# Editing a minibinder against a Pseudoalteromonas LprI-domain protein

The binder covered one face of a target helix and the loop preceding it, where exposed isoleucine, valine and leucine side chains lay among polar and charged neighbours. The target was a lysozyme inhibitor LprI N-terminal domain-containing protein from Pseudoalteromonas. The 66-residue minibinder laid its first helix across this surface, with its second helix alongside.

Target sequence: MRKISSAILCLSPLMVNANPIDVSLTDCSGLESFHPIDSKVYIQCLDSNIDMLRRYQQSWINKLLHDIEIIQEQTGNTQLMPIIKRAVVYQEQYMEDTCKWRYLYTLPNSIKASIVHKKCTVRMLTRHIEDLQMPY

Starting binder: QPLSVKSARFVVRTLKRFLREARADGDEEEMRLVRSAMRAARRQLRAAKAAAGVDGPDPLERDDFD

All structures and outcomes were computed rather than measured, with each effect judged by comparing predicted interfaces.

## p.Phe18Pro

Binder Phe18, in the first helix, rested against target Lys40 and Val41. For the p.Phe18Pro mutant, the predicted interface was far worse, and no reliable placement emerged. Proline removes both the aromatic ring and a backbone hydrogen-bond donor, so packing and helix geometry may both have suffered.

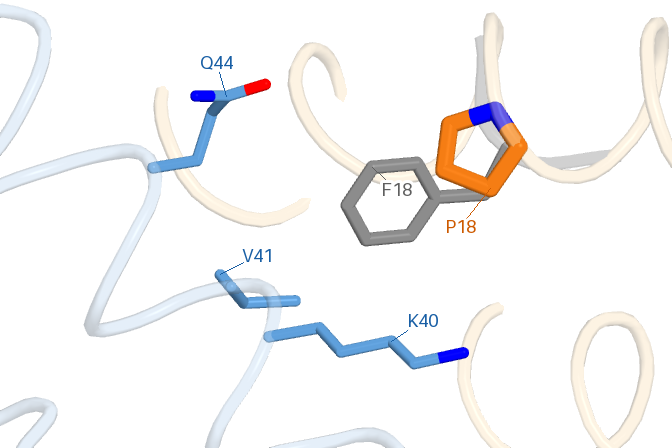
The p.Phe18Pro mutant overlaid on the earlier pose, with the old side chain gray, the new one orange, and target Lys40, Val41 and Gln44 blue. In every panel, a dashed line is a polar contact in that particular model; only those that persist from model to model count as bonds in the text.

## p.Phe10Trp

Binder Phe10, two turns earlier, lay against target Gln44 and Cys45. The p.Phe10Trp complex was predicted to hold far less tightly than the starting one. Its arrangement was uncertain, but the larger indole may not have fitted the space.

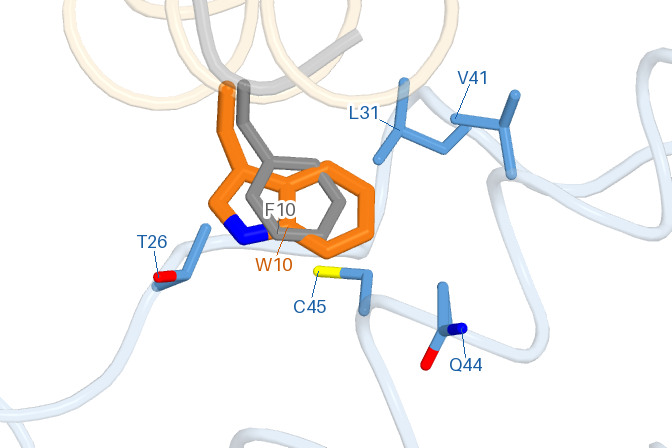
The p.Phe10Trp edit beside target Thr26, Leu31, Val41, Gln44 and Cys45.

## p.Leu15Lys + p.Phe18Tyr

Binder Leu15 and Phe18 both covered target Val41, with the ring also reaching target Lys40. Put simply, p.Leu15Lys + p.Phe18Tyr made the binder stick far less tightly in the prediction, leaving no convincing docked position. A charge and a hydroxyl would be costly to bury around a valine, though neither edit was tested alone.

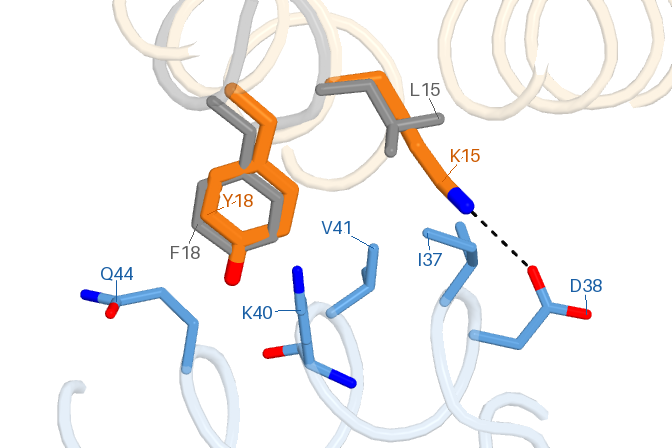
The p.Leu15Lys + p.Phe18Tyr edits with target Ile37, Asp38, Lys40, Val41 and Gln44.

## p.Phe10His

This edit replaced the binder's phenyl ring over target Gln44 and Cys45 with an imidazole. With p.Phe10His, the modelled interaction was severely undermined, and the binder could not be placed reliably. Since histidine is smaller and more polar, and tryptophan also fared badly, the site probably suited phenylalanine's particular size and hydrophobicity.

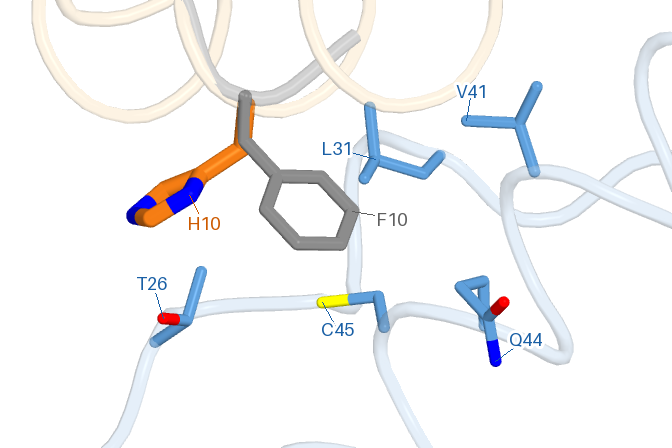
The p.Phe10His mutant overlaid on the earlier pose, with target Thr26, Leu31, Val41, Gln44 and Cys45.

## p.Leu33Glu + p.Pro57Asp

Binder Leu33, in the second helix, leaned on target Ile37, while binder Pro57 lay in a loop without lasting target contact. For p.Leu33Glu + p.Pro57Asp, the predicted interface was about as good as before. Glu33 still met the isoleucine, perhaps through its methylene groups, and Asp57 remained unengaged. Neither edit was kept.

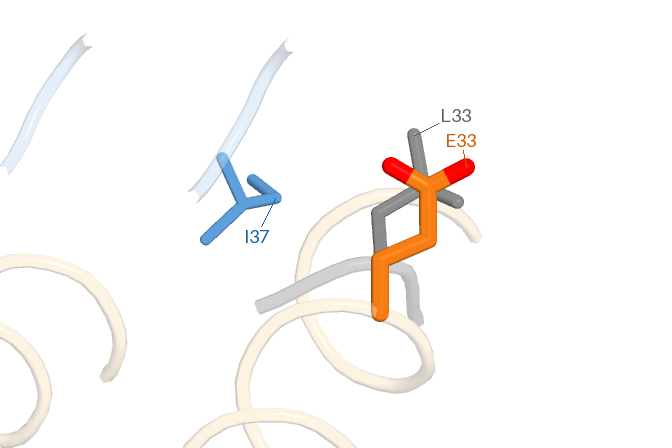
The p.Leu33Glu edit next to target Ile37.

## p.Leu3Phe

Leu3, in the binder's N-terminal loop, nestled against target Gly30 and Leu31. The p.Leu3Phe complex was predicted to be far weaker than the start, which remained the best design so far. No dependable arrangement emerged; a rigid ring may have followed the target loop less well than a branched aliphatic chain.

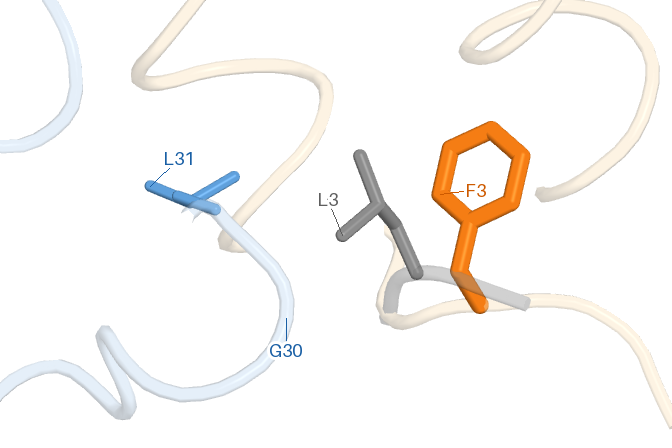
The p.Leu3Phe mutant overlaid on the earlier pose, with target Gly30 and Leu31.

## p.Ala40Lys

Binder Ala40, in the second helix, had no persistent contact with the target. The p.Ala40Lys edit was predicted to make the binder stick more tightly. The new lysine formed a salt bridge with target Asp38, probably because it had both the reach and the charge that alanine lacked. This edit was carried forward.

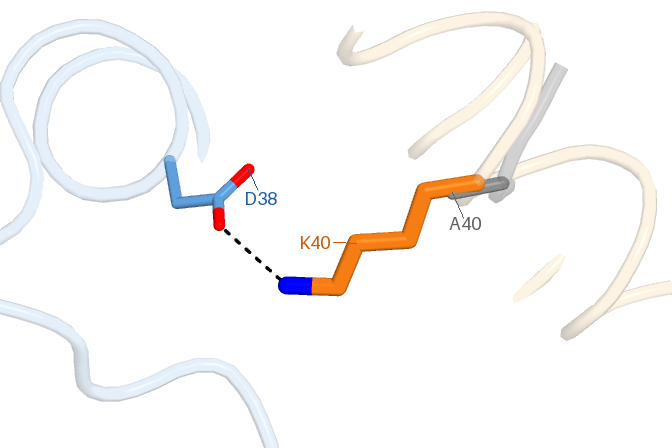
The p.Ala40Lys edit and target Asp38.

## p.Ser7Asn

Binder Ser7, early in the first helix, hydrogen-bonded to the backbone of target Asp27. With p.Ser7Asn, the computed interaction was reinforced. Asparagine kept that bond and also settled against target Leu31, which plausibly explained the gain. This mutant became the best design so far.

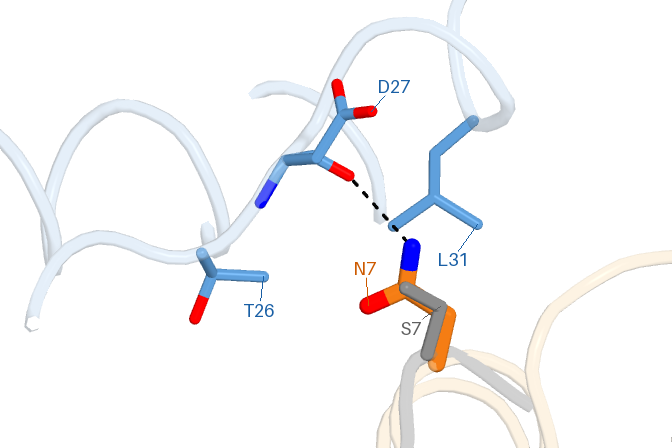
The p.Ser7Asn edit with target Thr26, Asp27 and Leu31.

## p.Asn7Thr + p.Ser36Ala

Binder Asn7 now engaged target Asp27 and Leu31, whereas Ser36, in the binder's second helix, had no regular partner on the target. For p.Asn7Thr + p.Ser36Ala, the predicted interface was better, and both edits were kept.

Thr7 preserved the backbone bond and the leucine contact, and Ala36 stayed unengaged. Elsewhere, binder Phe10 lost a contact it had by then made with target Leu31, and binder Ala37 eased off target Ile37, so the contacts did not explain the gain. Threonine's methyl group or alanine's preference for helices might have helped, but their effects were not separated.

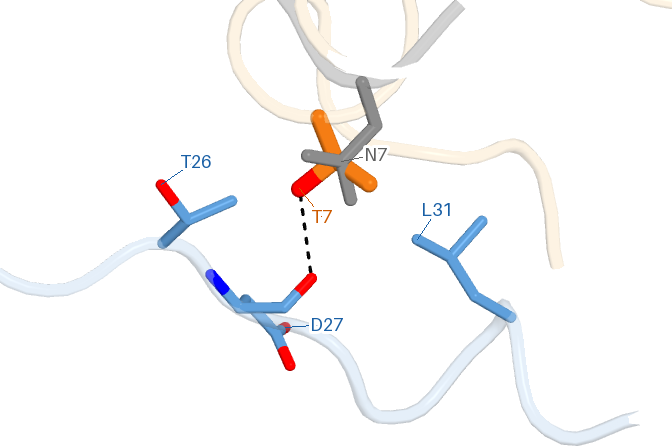
The p.Asn7Thr edit with target Thr26, Asp27 and Leu31.

## p.Glu30Gln

Binder Glu30, in the second helix, formed a salt bridge with target Lys40. The p.Glu30Gln complex was predicted to hold about as tightly as the best design so far. Glutamine only grazed target Ile37 and Lys40, suggesting that the bridge had contributed little, as often happens when water competes for the charges. Glutamate was retained.

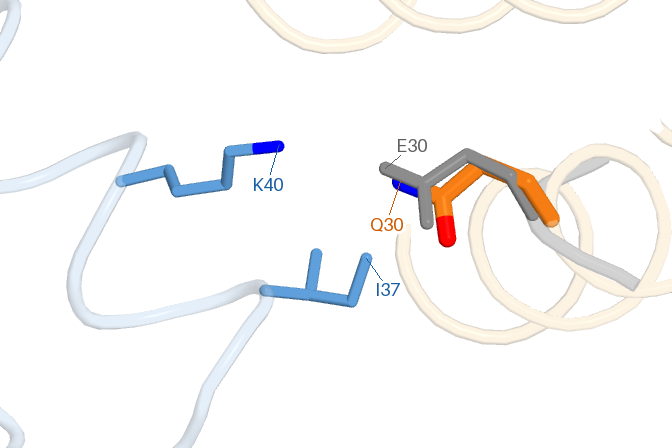
The p.Glu30Gln edit near target Ile37 and Lys40.

## p.Thr14Ser

Binder Thr14, midway along the first helix, sat against target Val41 and Gln44. The p.Thr14Ser edit made the binder stick less tightly in the model. Serine still touched the valine and hydrogen-bonded to the glutamine, but the bridge from binder Lys40 to target Asp38 disappeared. Removing the methyl group may have changed how the binder was seated.

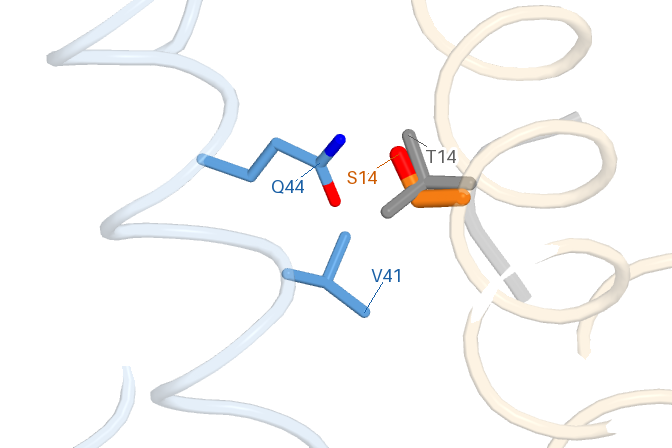
The p.Thr14Ser edit with target Val41 and Gln44.

## p.Thr7Gln

Binder Thr7 bonded to the backbone of target Asp27 while touching target Leu31. With p.Thr7Gln, the predicted interaction was undermined. Glutamine kept the bond but lost the leucine contact, and fresh packing of binder Phe10 against target Leu31 and Val41 evidently did not compensate. Glutamine was perhaps too long to bond and pack at once, as asparagine and threonine had done.

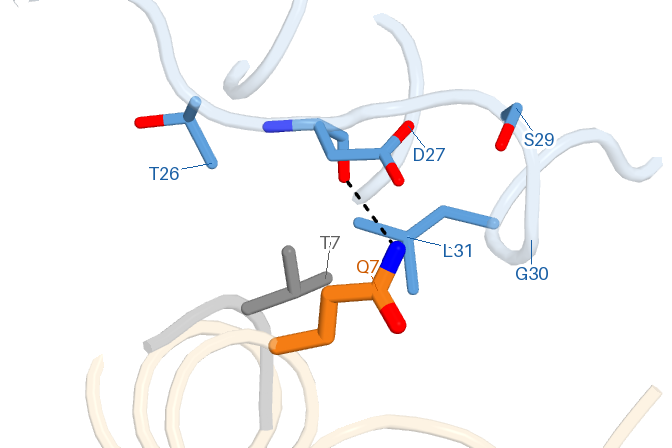
The p.Thr7Gln edit beside target Thr26, Asp27, Ser29, Gly30 and Leu31.

## p.Arg17Pro

Binder Arg17 reached from the first helix to hydrogen-bond with target Gln44. For p.Arg17Pro, the computed interface was far worse. Proline made no lasting target contact, and binder Leu33 came away from target Ile37. That distant change suggested a distorted helix, so the lost hydrogen bond may have been only part of the cost.

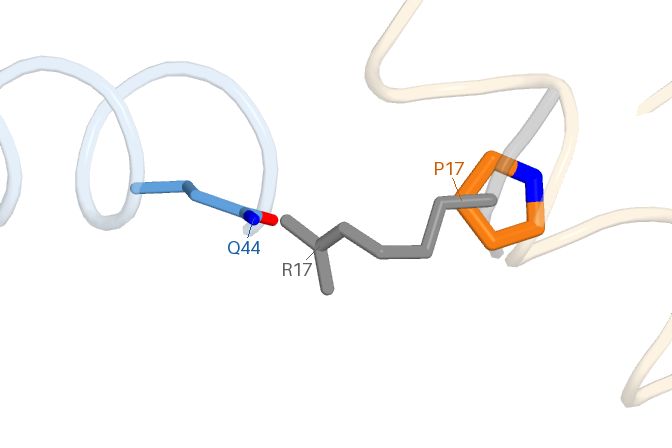
The p.Arg17Pro edit and target Gln44.

## p.Ala37Ile

Binder Ala37, in the second helix, only brushed target Ile37 and Asp38. The p.Ala37Ile complex was predicted to hold far less tightly than the best design so far. The new side chain pressed against target Ile37, while binder Leu33 lost its contact with that same residue. The extra bulk probably propped the helix away from the target.

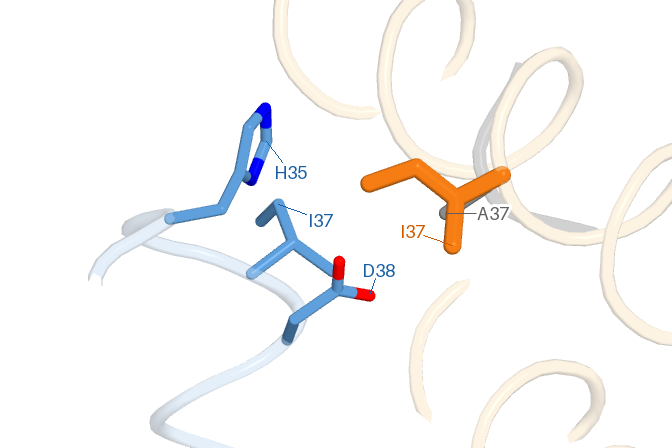
The p.Ala37Ile edit with target His35, Ile37 and Asp38.

## p.Val34Ile

Binder Val34, a turn earlier, made only glancing contact with target Ile37. Put simply, p.Val34Ile was expected to leave the binder sticking much as before. The contact remained marginal, suggesting room for the added carbon but little for it to cover. The edit was not carried forward.

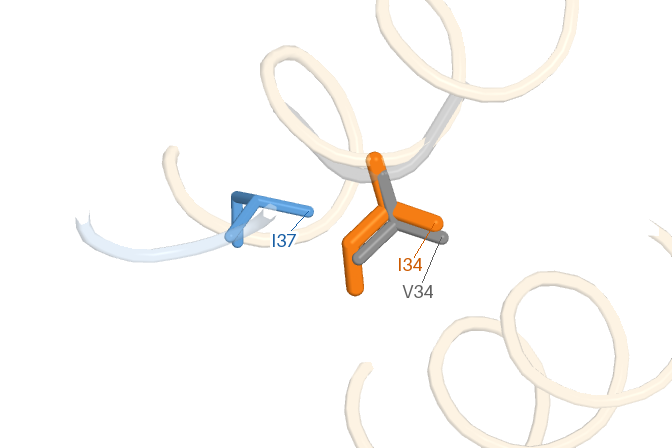
The p.Val34Ile edit near target Ile37.

## p.Thr14Tyr + p.Arg17Lys

Binder Thr14 lay against target Val41 and Gln44, and binder Arg17 hydrogen-bonded to that glutamine. With p.Thr14Tyr + p.Arg17Lys, the modelled interaction was badly undermined, and no trustworthy placement remained. Tyrosine may have overcrowded the middle of the interface, and lysine may have lacked arginine's reach, but the pairing left the cause open.

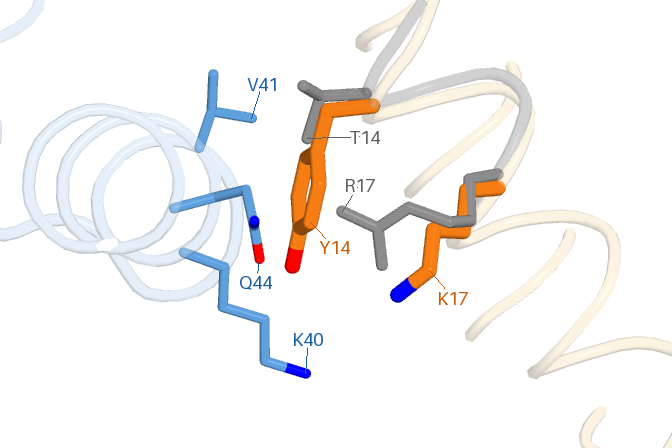
The p.Thr14Tyr + p.Arg17Lys edits with target Lys40, Val41 and Gln44.

## p.Val11Ala + p.Leu15Gly

In the binder's first helix, Val11 spanned target Leu31 and Val41, and Leu15 also met that target valine. For p.Val11Ala + p.Leu15Gly, the predicted interface was far worse, with no well-defined binding position. Both edits removed hydrophobic surface, and glycine may also have loosened the helix, though their shares could not be told apart.

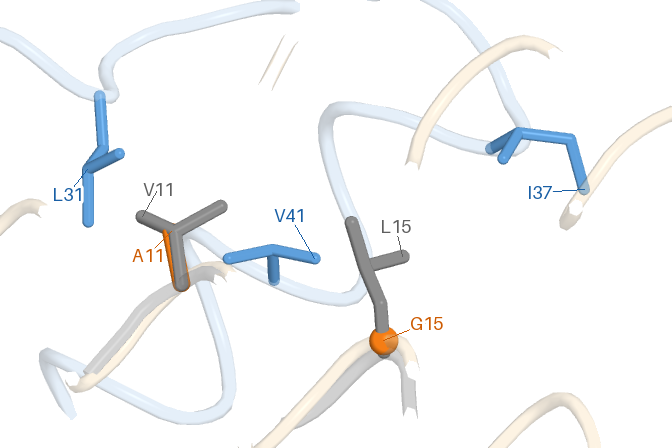
The p.Val11Ala + p.Leu15Gly edits with target Leu31, Ile37 and Val41.

## The resulting complex

The best design overall differed from the start by p.Ser7Thr + p.Ser36Ala + p.Ala40Lys and was predicted to bind far better.

Final binder: QPLSVKTARFVVRTLKRFLREARADGDEEEMRLVRAAMRKARRQLRAAKAAAGVDGPDPLERDDFD

Its confidently modelled interface also included a hydrogen bond from binder Lys6 to the backbone of target Leu25, and packing between binder Phe10 and target Ser48.

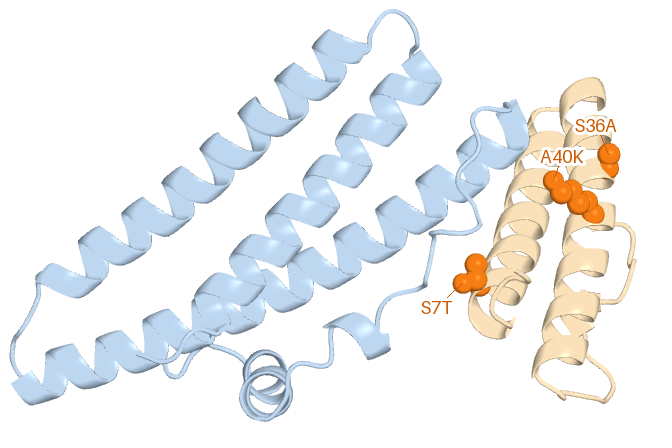
The whole final complex, with the target pale blue, the binder pale orange, and side chains that differ from the start as orange spheres.

## What this target wanted from a binder

The predictions favored a closely fitted, largely hydrophobic face over target Leu31, Val41 and their neighbours. On the binder, that meant leucine at 3, phenylalanine at 10 and threonine at 14, supported by aliphatic Val11 and Leu15 and aromatic Phe18, although the evidence for those last three came from paired edits or proline.

Around that face, they favored a compact polar residue at binder position 7, able to bond to the backbone of target Asp27 while touching target Leu31, and a lysine at binder position 40 facing target Asp38. Binder Arg17 offered target Gln44 a hydrogen bond, and binder position 37 did better as a small alanine. Binder positions 30, 33 and 34 tolerated the replacements tried.

The predictions argued against proline in the first helix, extra bulk at binder positions 3, 10, 37 and probably 14, and shrinking the hydrophobic face or making it more polar.